A binder for this site has to reconcile charge with grease. The target, the [ribosomal protein bS18]-alanine N-acetyltransferase of Magnetococcus, offers strands on which leucines lie among glutamates and arginines, flanked by loops bearing tyrosines. Covering the nonpolar parts risks stripping water from the charged ones. The structures and binding effects described here came from prediction, so they are plausible estimates and not measurements.

The target sequence was: MMHISPLLSHHCEALARLDYHISPRPWTQAMFAEELGAQSVALVAQQDRVLLGFAIARDQYASWHVMTLGVDPQQRRQGYGGQLMRALIQGVAKRGGAELELEVRASNGAAIGLYEQLGFKHLGVRPRYYPLGQHGREDAVLMGLALGADTINQ

The starting design, an 80-residue minibinder, was: MIRRLRLGGDPDFLENVKLTPSAERFVRKVRRNPEYGVDFLRDLASGRSSPLLEDYFGALMRRVPRRRVRRLARAARVEI

Backbone model:
């Protein structure tokens, strides 16, 4: 059974290896290690000691931001992205976060759909923010979720 | 050392976007505590840019007098 737990220092190297095979801009071991501090909610998903995914949010100035979310490609369509995001939302709310915001490539319909199902609202678009290799650029979609501290975890 | 901002998005676009509620709160926090804005500019210049953080920068440029923004930038050792 998949289990979600806090990111610990001994996960960071393996997470960097996992993200290398997932992300066009993989996080390094050091980047994951930066999120061990008190300003972050950092979570891993595991099954039988195998890392399946991760989700990290950080308190950044005026709101909490989703810093990264990744799921092993072989484990997609198992609902793990949703489970990680629900745990992340709960963790941020417990920290007193008033909202959680994120940015996502406009072409990433699966992620946008997931965020909409979780109650994230569209906040705006930043045209041509992300490069598409050597040719063209694509928009960044901004989304946010307002957190009611009274109603999420009393 | 003086650092230059390296924004991912078009700076001219930031003048015309609707501010998010968090960007509005960001401006209020900077007004109450200018060191908050200094820390922000320092972090942004260190290569931690994102669309959300660039929204905060755009809000700063639109809602805080230019002279004060330049004072914050000088304190952060950032060229804007």
């Amino acid at each position: 059974m998949m289990h979600i737990s806090p990111l610990l220092s001994h996960h960071c190297e393996a997470l960097a290896r996992l993200d290398y095979h997932i992300s066009p801009r993989p996080w390094t071991q050091a980047m994951f290690a930066e999120e061990l501090g008190a300003q972050s909610v950092a979570l891993v998903a595991q099954q039988d000691r195998v890392l399946l995914g991760f989700a990290i949010a950080r308190d950044q100035y005026a709101s909490w931001h989703v810093m990264t979310l990744g799921v092993d490609p072989q484990q997609r369509r198992q609902g793990y992205g949703g489970q990680l995001m629900r745990a992340l939302i709960q963790g941020v709310a417990k920290r007193g976060g008033a909202e959680l915001e994120l940015e996502v490539r406009a072409s990433n319909g699966a992620a946008i759909g997931l965020y909409e199902q979780l109650g994230f609202k569209h906040l705006g678009v930043r045209p041509r923010y992300y490069p598409l290799g050597q040719h063209g650029r694509e928009d960044a979609v901004l989304m946010g979720l307002a957190l009611g501290a009274d109603t999420i975890n009393q | 050392m003086i650092r230059r901002l390296r924004l991912g998005g078009d700076p001219d676009f930031l003048e015309n976007v609707k501010l998010t509620p968090s960007a509005e709160r960001f401006v209020r926090k900077v007004r109450r505590n200018p060191e908050y804005g200094v820390d922000f500019l320092r972090d942004l210049a260190s290569g931690r840019s994102s669309p959300l953080l660039e929204d905060y920068f755009g809000a700063l440029m639109r809602r805080v007098p230019r002279r004060r923004v330049r004072r914050l930038a000088r304190a952060a050792r950032v060229e804007i």

In the starting model, binder helices 2 and 3 gathered around the target's Y61. Helix 4 lay across the strands, with its L52 against target H65, E101, L102, E103 and L142.

The binder was first altered by F13→V + F26→Q + S49→R + E54→Q, and its predicted grip was greatly loosened. Binder F13 had rested against target R126 and P127, and F26 against Y61, while E54 hydrogen-bonded to Y129 and S49 only grazed it. The variant could not be placed reliably. Losing two aromatic rings may have mattered, but the changes cannot be separated.

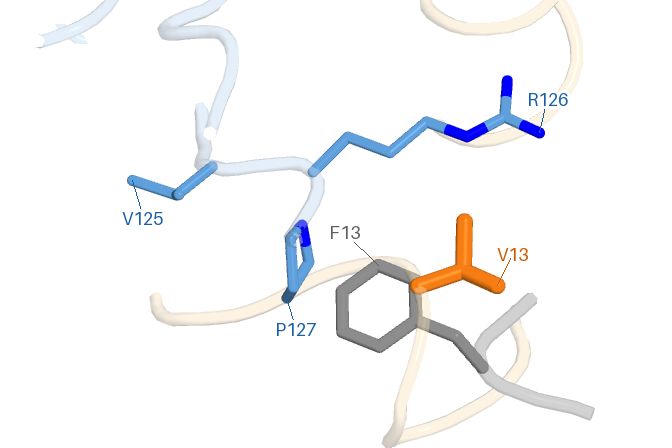
F13→V is shown by target V125, R126 and P127, with the old side chain gray, the new one orange and target residues blue. In every panel, a dashed line is a polar contact in that particular model; the text follows the consensus of the predictions, so the two can differ.

The computed outcome of D39→N + E54→Q was a loss of engagement. Binder N39 kept the backbone hydrogen bond to target Y61, but Q54 let go of Y129. The pose shifted: binder S50 found target Q60, while F13 left P127, K29 left the Y61 backbone and L52 left E101. Both changes removed a negative charge, and either could have prompted the movement.

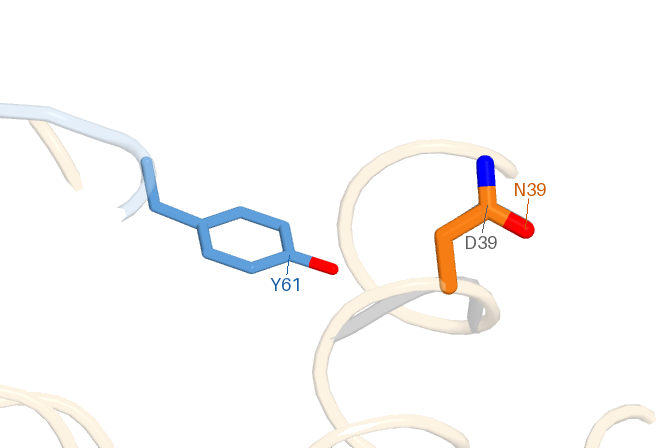
D39→N is shown beside target Y61, with the old binder laid onto the new pose.

The sequence containing V17→G + E54→Q was predicted to bind far more loosely. Binder V17 had only brushed target R126, and neither new residue held a lasting contact. F13 again left P127, and both K29 and Y36 lost their bonds to the Y61 backbone. The recurring losses cast suspicion on Q54, and glycine may also have slackened its loop.

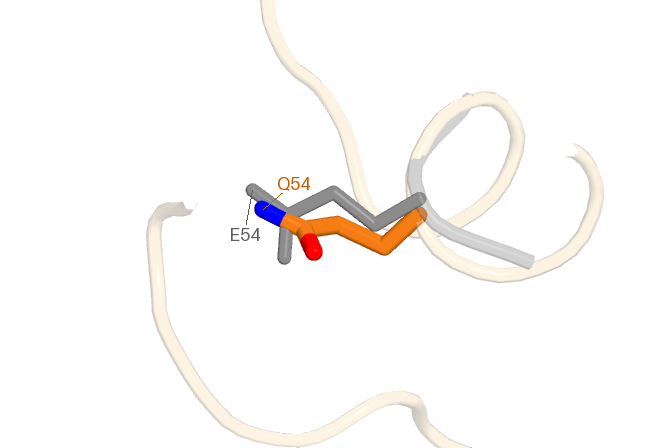
E54→Q is shown with the old binder laid onto the new pose and no target residue near enough to draw.

Relative to the running best, S22→E + R25→E + K29→N + L52→F was expected to bind much worse, and the model found no dependable arrangement. Binder S22 had hydrogen-bonded to target E101, R25 had paired with E99, and K29 had reached the Y61 backbone. Putting glutamates opposite glutamates would be expected to repel, and phenylalanine may have crowded the leucine's site.

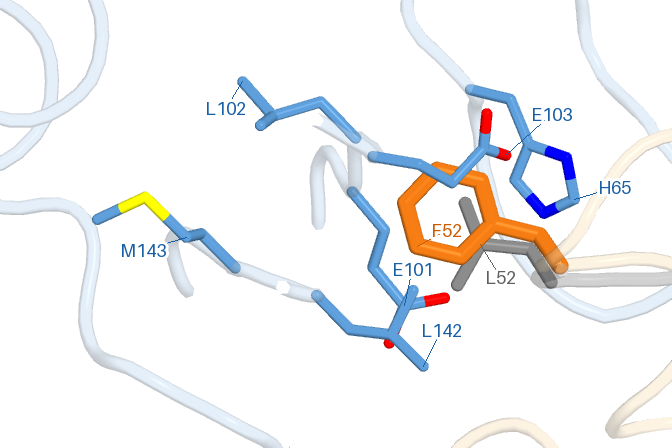
L52→F is shown among target H65, E101, L102, E103 and L142, with the variant laid onto the earlier pose.

Predicted engagement by the F26→A + K29→A + L52→F + E54→V variant waned sharply, leaving its placement uncertain. The alanines took away a ring and a hydrogen-bond donor that had served target Y61, and valine could not reproduce the glutamate's bond to Y129. With L52 also enlarged, several parts of the interface were disturbed at once.

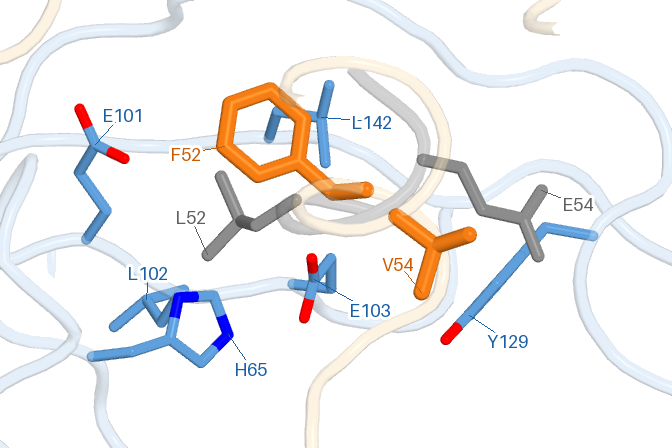
L52→F + E54→V is shown with target H65, E101, L102, E103, Y129 and L142.

Next the binder was altered by F40→R + L52→Q, and its modelled grip was greatly weakened. Binder F40 had leaned on target Y61, and L52 had nestled against the strands. No trustworthy complex emerged, plausibly because polar groups are costly to bury where nonpolar ones had fitted.

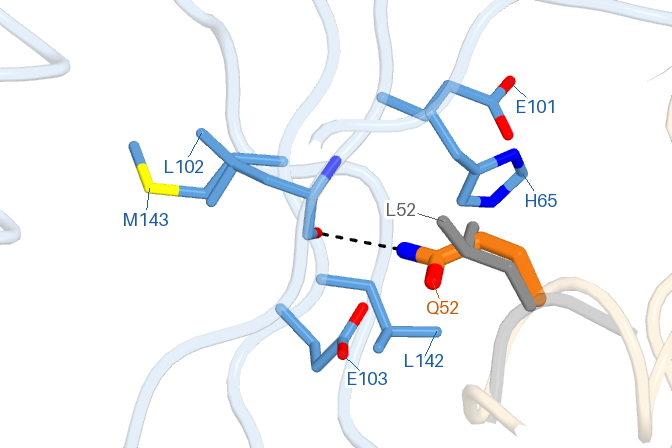
L52→Q is shown among target H65, E101, L102, E103 and L142.

The predicted outcome of T20→S + F40→M + R48→N + Y56→S was a large loss, with no settled binding mode. Binder Y56 had covered target Y61, A62 and H65 while hydrogen-bonding to S63 and H65, a reach that serine lacks. The variant also trimmed T20 beside target L123, removed the F40 ring and gave up R48's salt bridge to E34, so the blame remained shared.

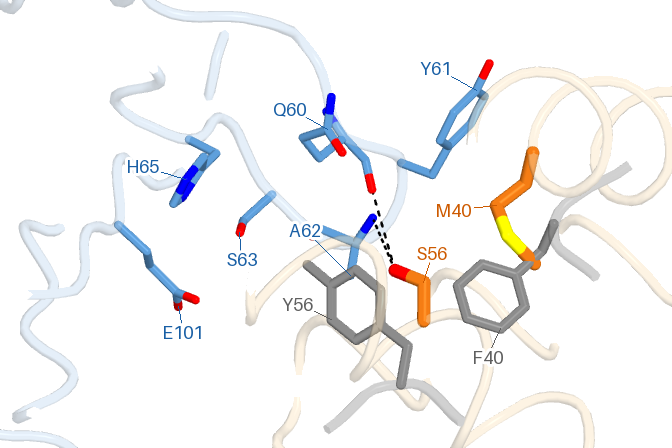
Y56→S + F40→M is shown near target Y61, A62, S63 and H65.

The sequence containing F26→M + F40→Y was expected to bind far more loosely, and could not be positioned with confidence. Both phenylalanines had touched target Y61. The replacements were chemically mild, which suggests that the fit there, or the binder's own fold, was sensitive to a lost ring or an added hydroxyl.

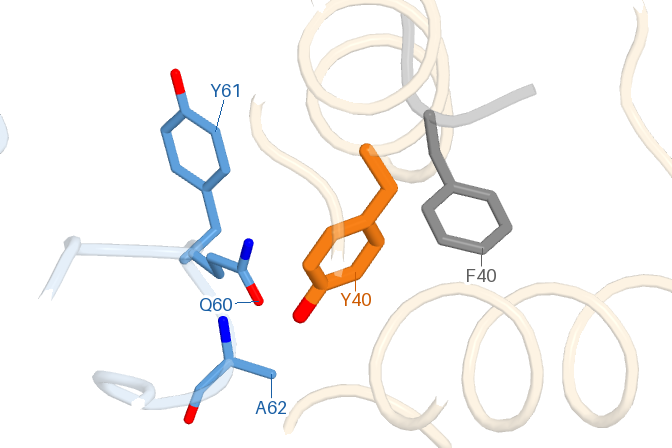
F40→Y is shown beside target Q60, Y61 and A62.

Against the running best, L5→V + F13→Q + Y36→L + D55→N was predicted to bind better, and it was carried forward. Binder position 5 stayed clear of the target. Q13 traded ring contacts for a backbone hydrogen bond to target R126, L36 lost touch with Y61, and N55 gave up the salt bridge to R126, merely skimming it and L142. Binder V17 settled against target L123, G124 and L142, while S22 lost its bond to E101 and R25 its bonds to A62 and E99. The new nonpolar contact may have helped, but the contacts do not fully explain the gain.

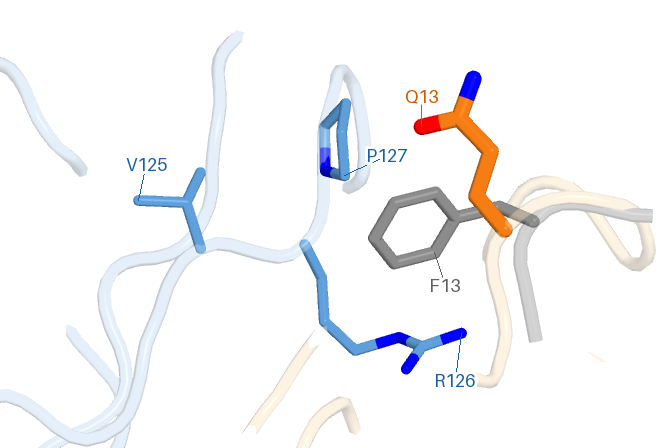
F13→Q is shown beside target V125, R126 and P127.

Computed engagement by the S22→H + F40→K variant fell steeply, and its position became unreliable. In the running best, binder S22 had hydrogen-bonded to target E99 and F40 had still adjoined Y61. Histidine may have been too bulky for the serine's place, and lysine brought charge to a nonpolar contact.

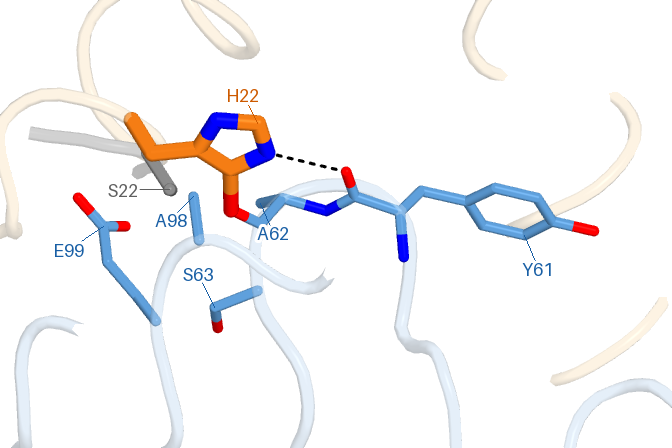
S22→H is shown near target Y61, A62, S63 and E99.

The binder was then altered by Q13→F + V27→A, which tightened its predicted grip and made this the running best. The restored phenylalanine lay against target P127, a natural partner for an aromatic ring. Binder S22 regained target E101 and R25 regained A62 and E99, while V17 withdrew. Position 27 had no stable target contact before or after, so any contribution from it was presumably indirect.

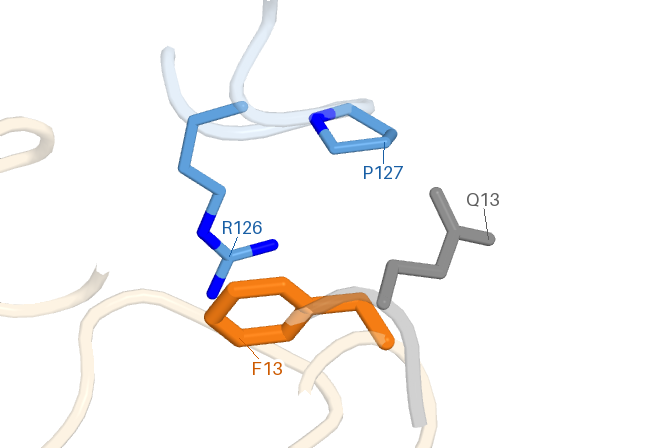
Q13→F is shown beside target R126 and P127.

The modelled outcome of F26→H + R48→E was a severe loss, without a credible pose. Histidine made a more polar neighbor for target Y61. Binder R48 had sat near both target E34 and R58, so reversing its charge could have relieved one repulsion while creating another.

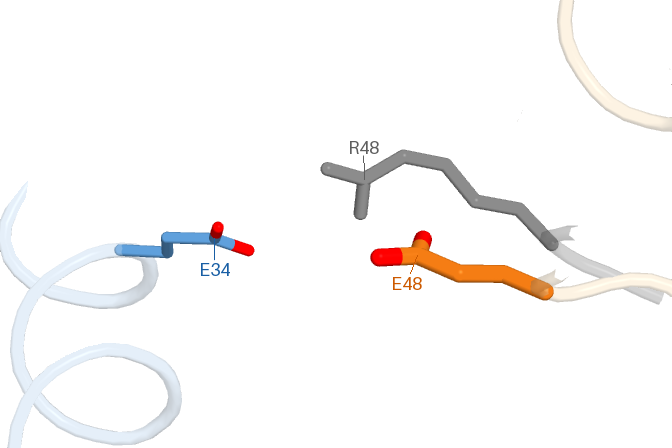
R48→E is shown near target E34, with the variant laid onto the earlier pose.

The sequence containing G8→A + P51→Y was predicted to bind much more loosely. Binder A8 touched target Y129 in place of glycine's backbone bond to R137. Proline had fitted against target E103, R126, Y129 and A140, and tyrosine spread to V125 and L142, adding backbone hydrogen bonds. Yet binder L52 lost E103, L53 lost H65 and F40 lost its backbone bond to Y61. The larger residue may have made its contacts by displacing its neighbors.

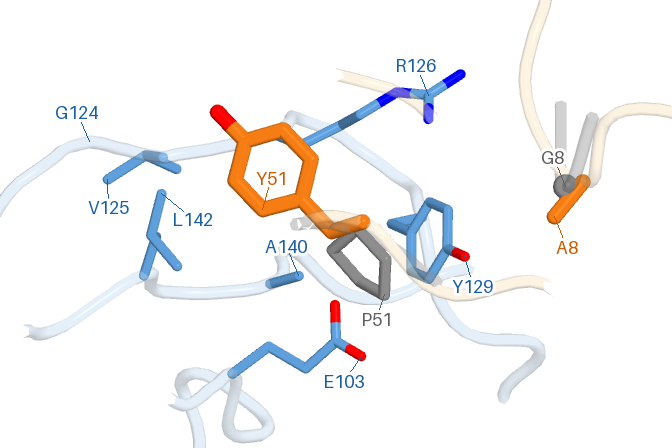
P51→Y + G8→A is shown with target E103, V125, R126, Y129, A140 and L142.

Compared with the running best, K18→R + R48→H was expected to bind about the same, and it was not retained. Binder position 18 still only grazed target L123. H48 lost both the salt bridge to E34 and the unfavorable proximity to R58, while binder D10 gained a salt bridge to target R128. These effects may have cancelled.

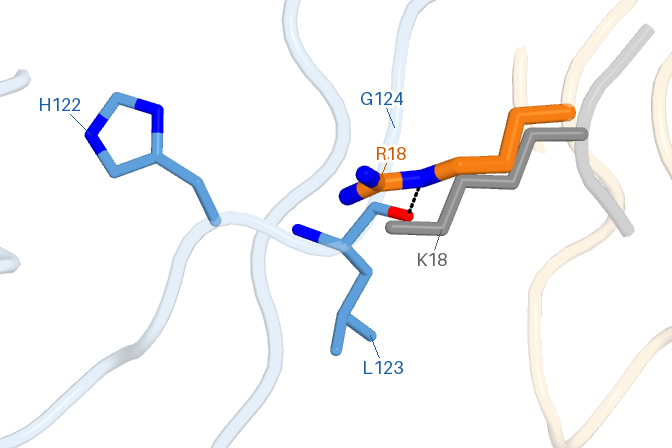
K18→R is shown near target H122, L123 and G124.

Predicted engagement by the R25→Y + F26→Y + L53→I + N55→I variant dropped heavily, with no convincing placement. Tyrosine could not replace binder R25's salt bridge to target E99, and position 26 gained a hydroxyl near Y61. L53 had touched target Y61 and H65, and N55 had touched L142. Isoleucines, branching close to the backbone, may have suited helix 4 poorly.

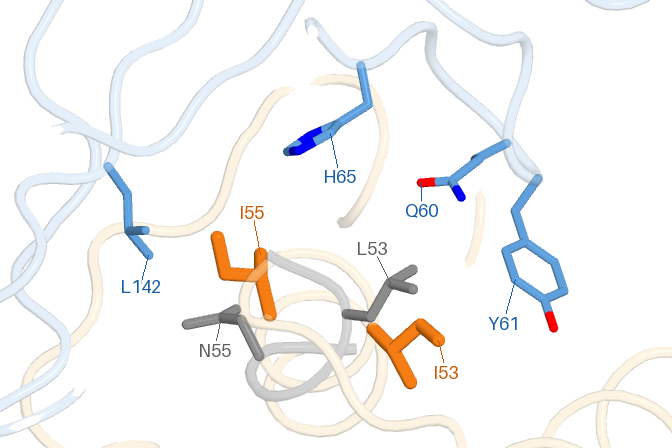
L53→I + N55→I is shown with target Q60, Y61, H65 and L142.

The binder was altered by P51→H + L52→F, and its computed grip was greatly loosened. H51 held only target Y129. F52 kept H65 and E103 but no longer reached E101, L102 or L142, and binder E54 and N55 lost their packing against Y129 and L142. Despite new backbone hydrogen bonds, the bulkier pair apparently kept helix 4 from seating closely.

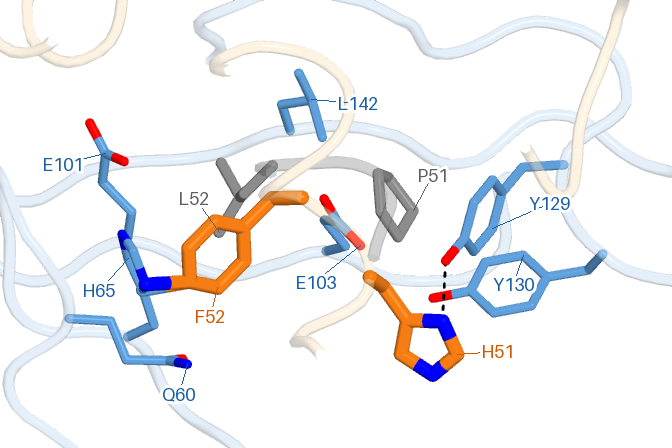
L52→F + P51→H is shown with target H65, E101, E103, Y129 and L142.

The best design overall carried L5→V + V27→A + Y36→L + D55→N, with F13 restored. It was predicted to bind far better than the start, through a confidently modelled interface in which binder L36 touched target Y61 and E54 paired with R126. Its sequence was: MIRRVRLGGDPDFLENVKLTPSAERFARKVRRNPELGVDFLRDLASGRSSPLLENYFGALMRRVPRRRVRRLARAARVEI

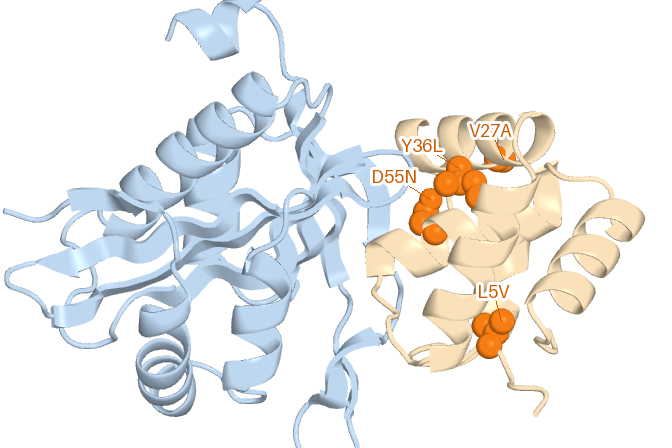
The final complex shows the target in pale blue, the binder in pale orange and the side chains that differ from the start as orange spheres.

Changes always came in groups, so the preferences of single positions remained inferences. The predictions favored surrounding target Y61 with binder F26, F40, L53 and Y56, supported by hydrogen bonds from K29, D43 and the backbone at position 39. Against the strands they favored compact, nonpolar P51 and L52, with neutral N55 beside target L142. At the edges they favored a ring at binder position 13 for target P127, a small hydrogen-bonding S22 for E101, a positive R25 for E99 and a negative E54 for R126 and Y129, while R48 appeared negotiable. They disfavored variants that enlarged positions 51 or 52, replaced the phenylalanines at 26 or 40, or set acidic side chains against the target's glutamates.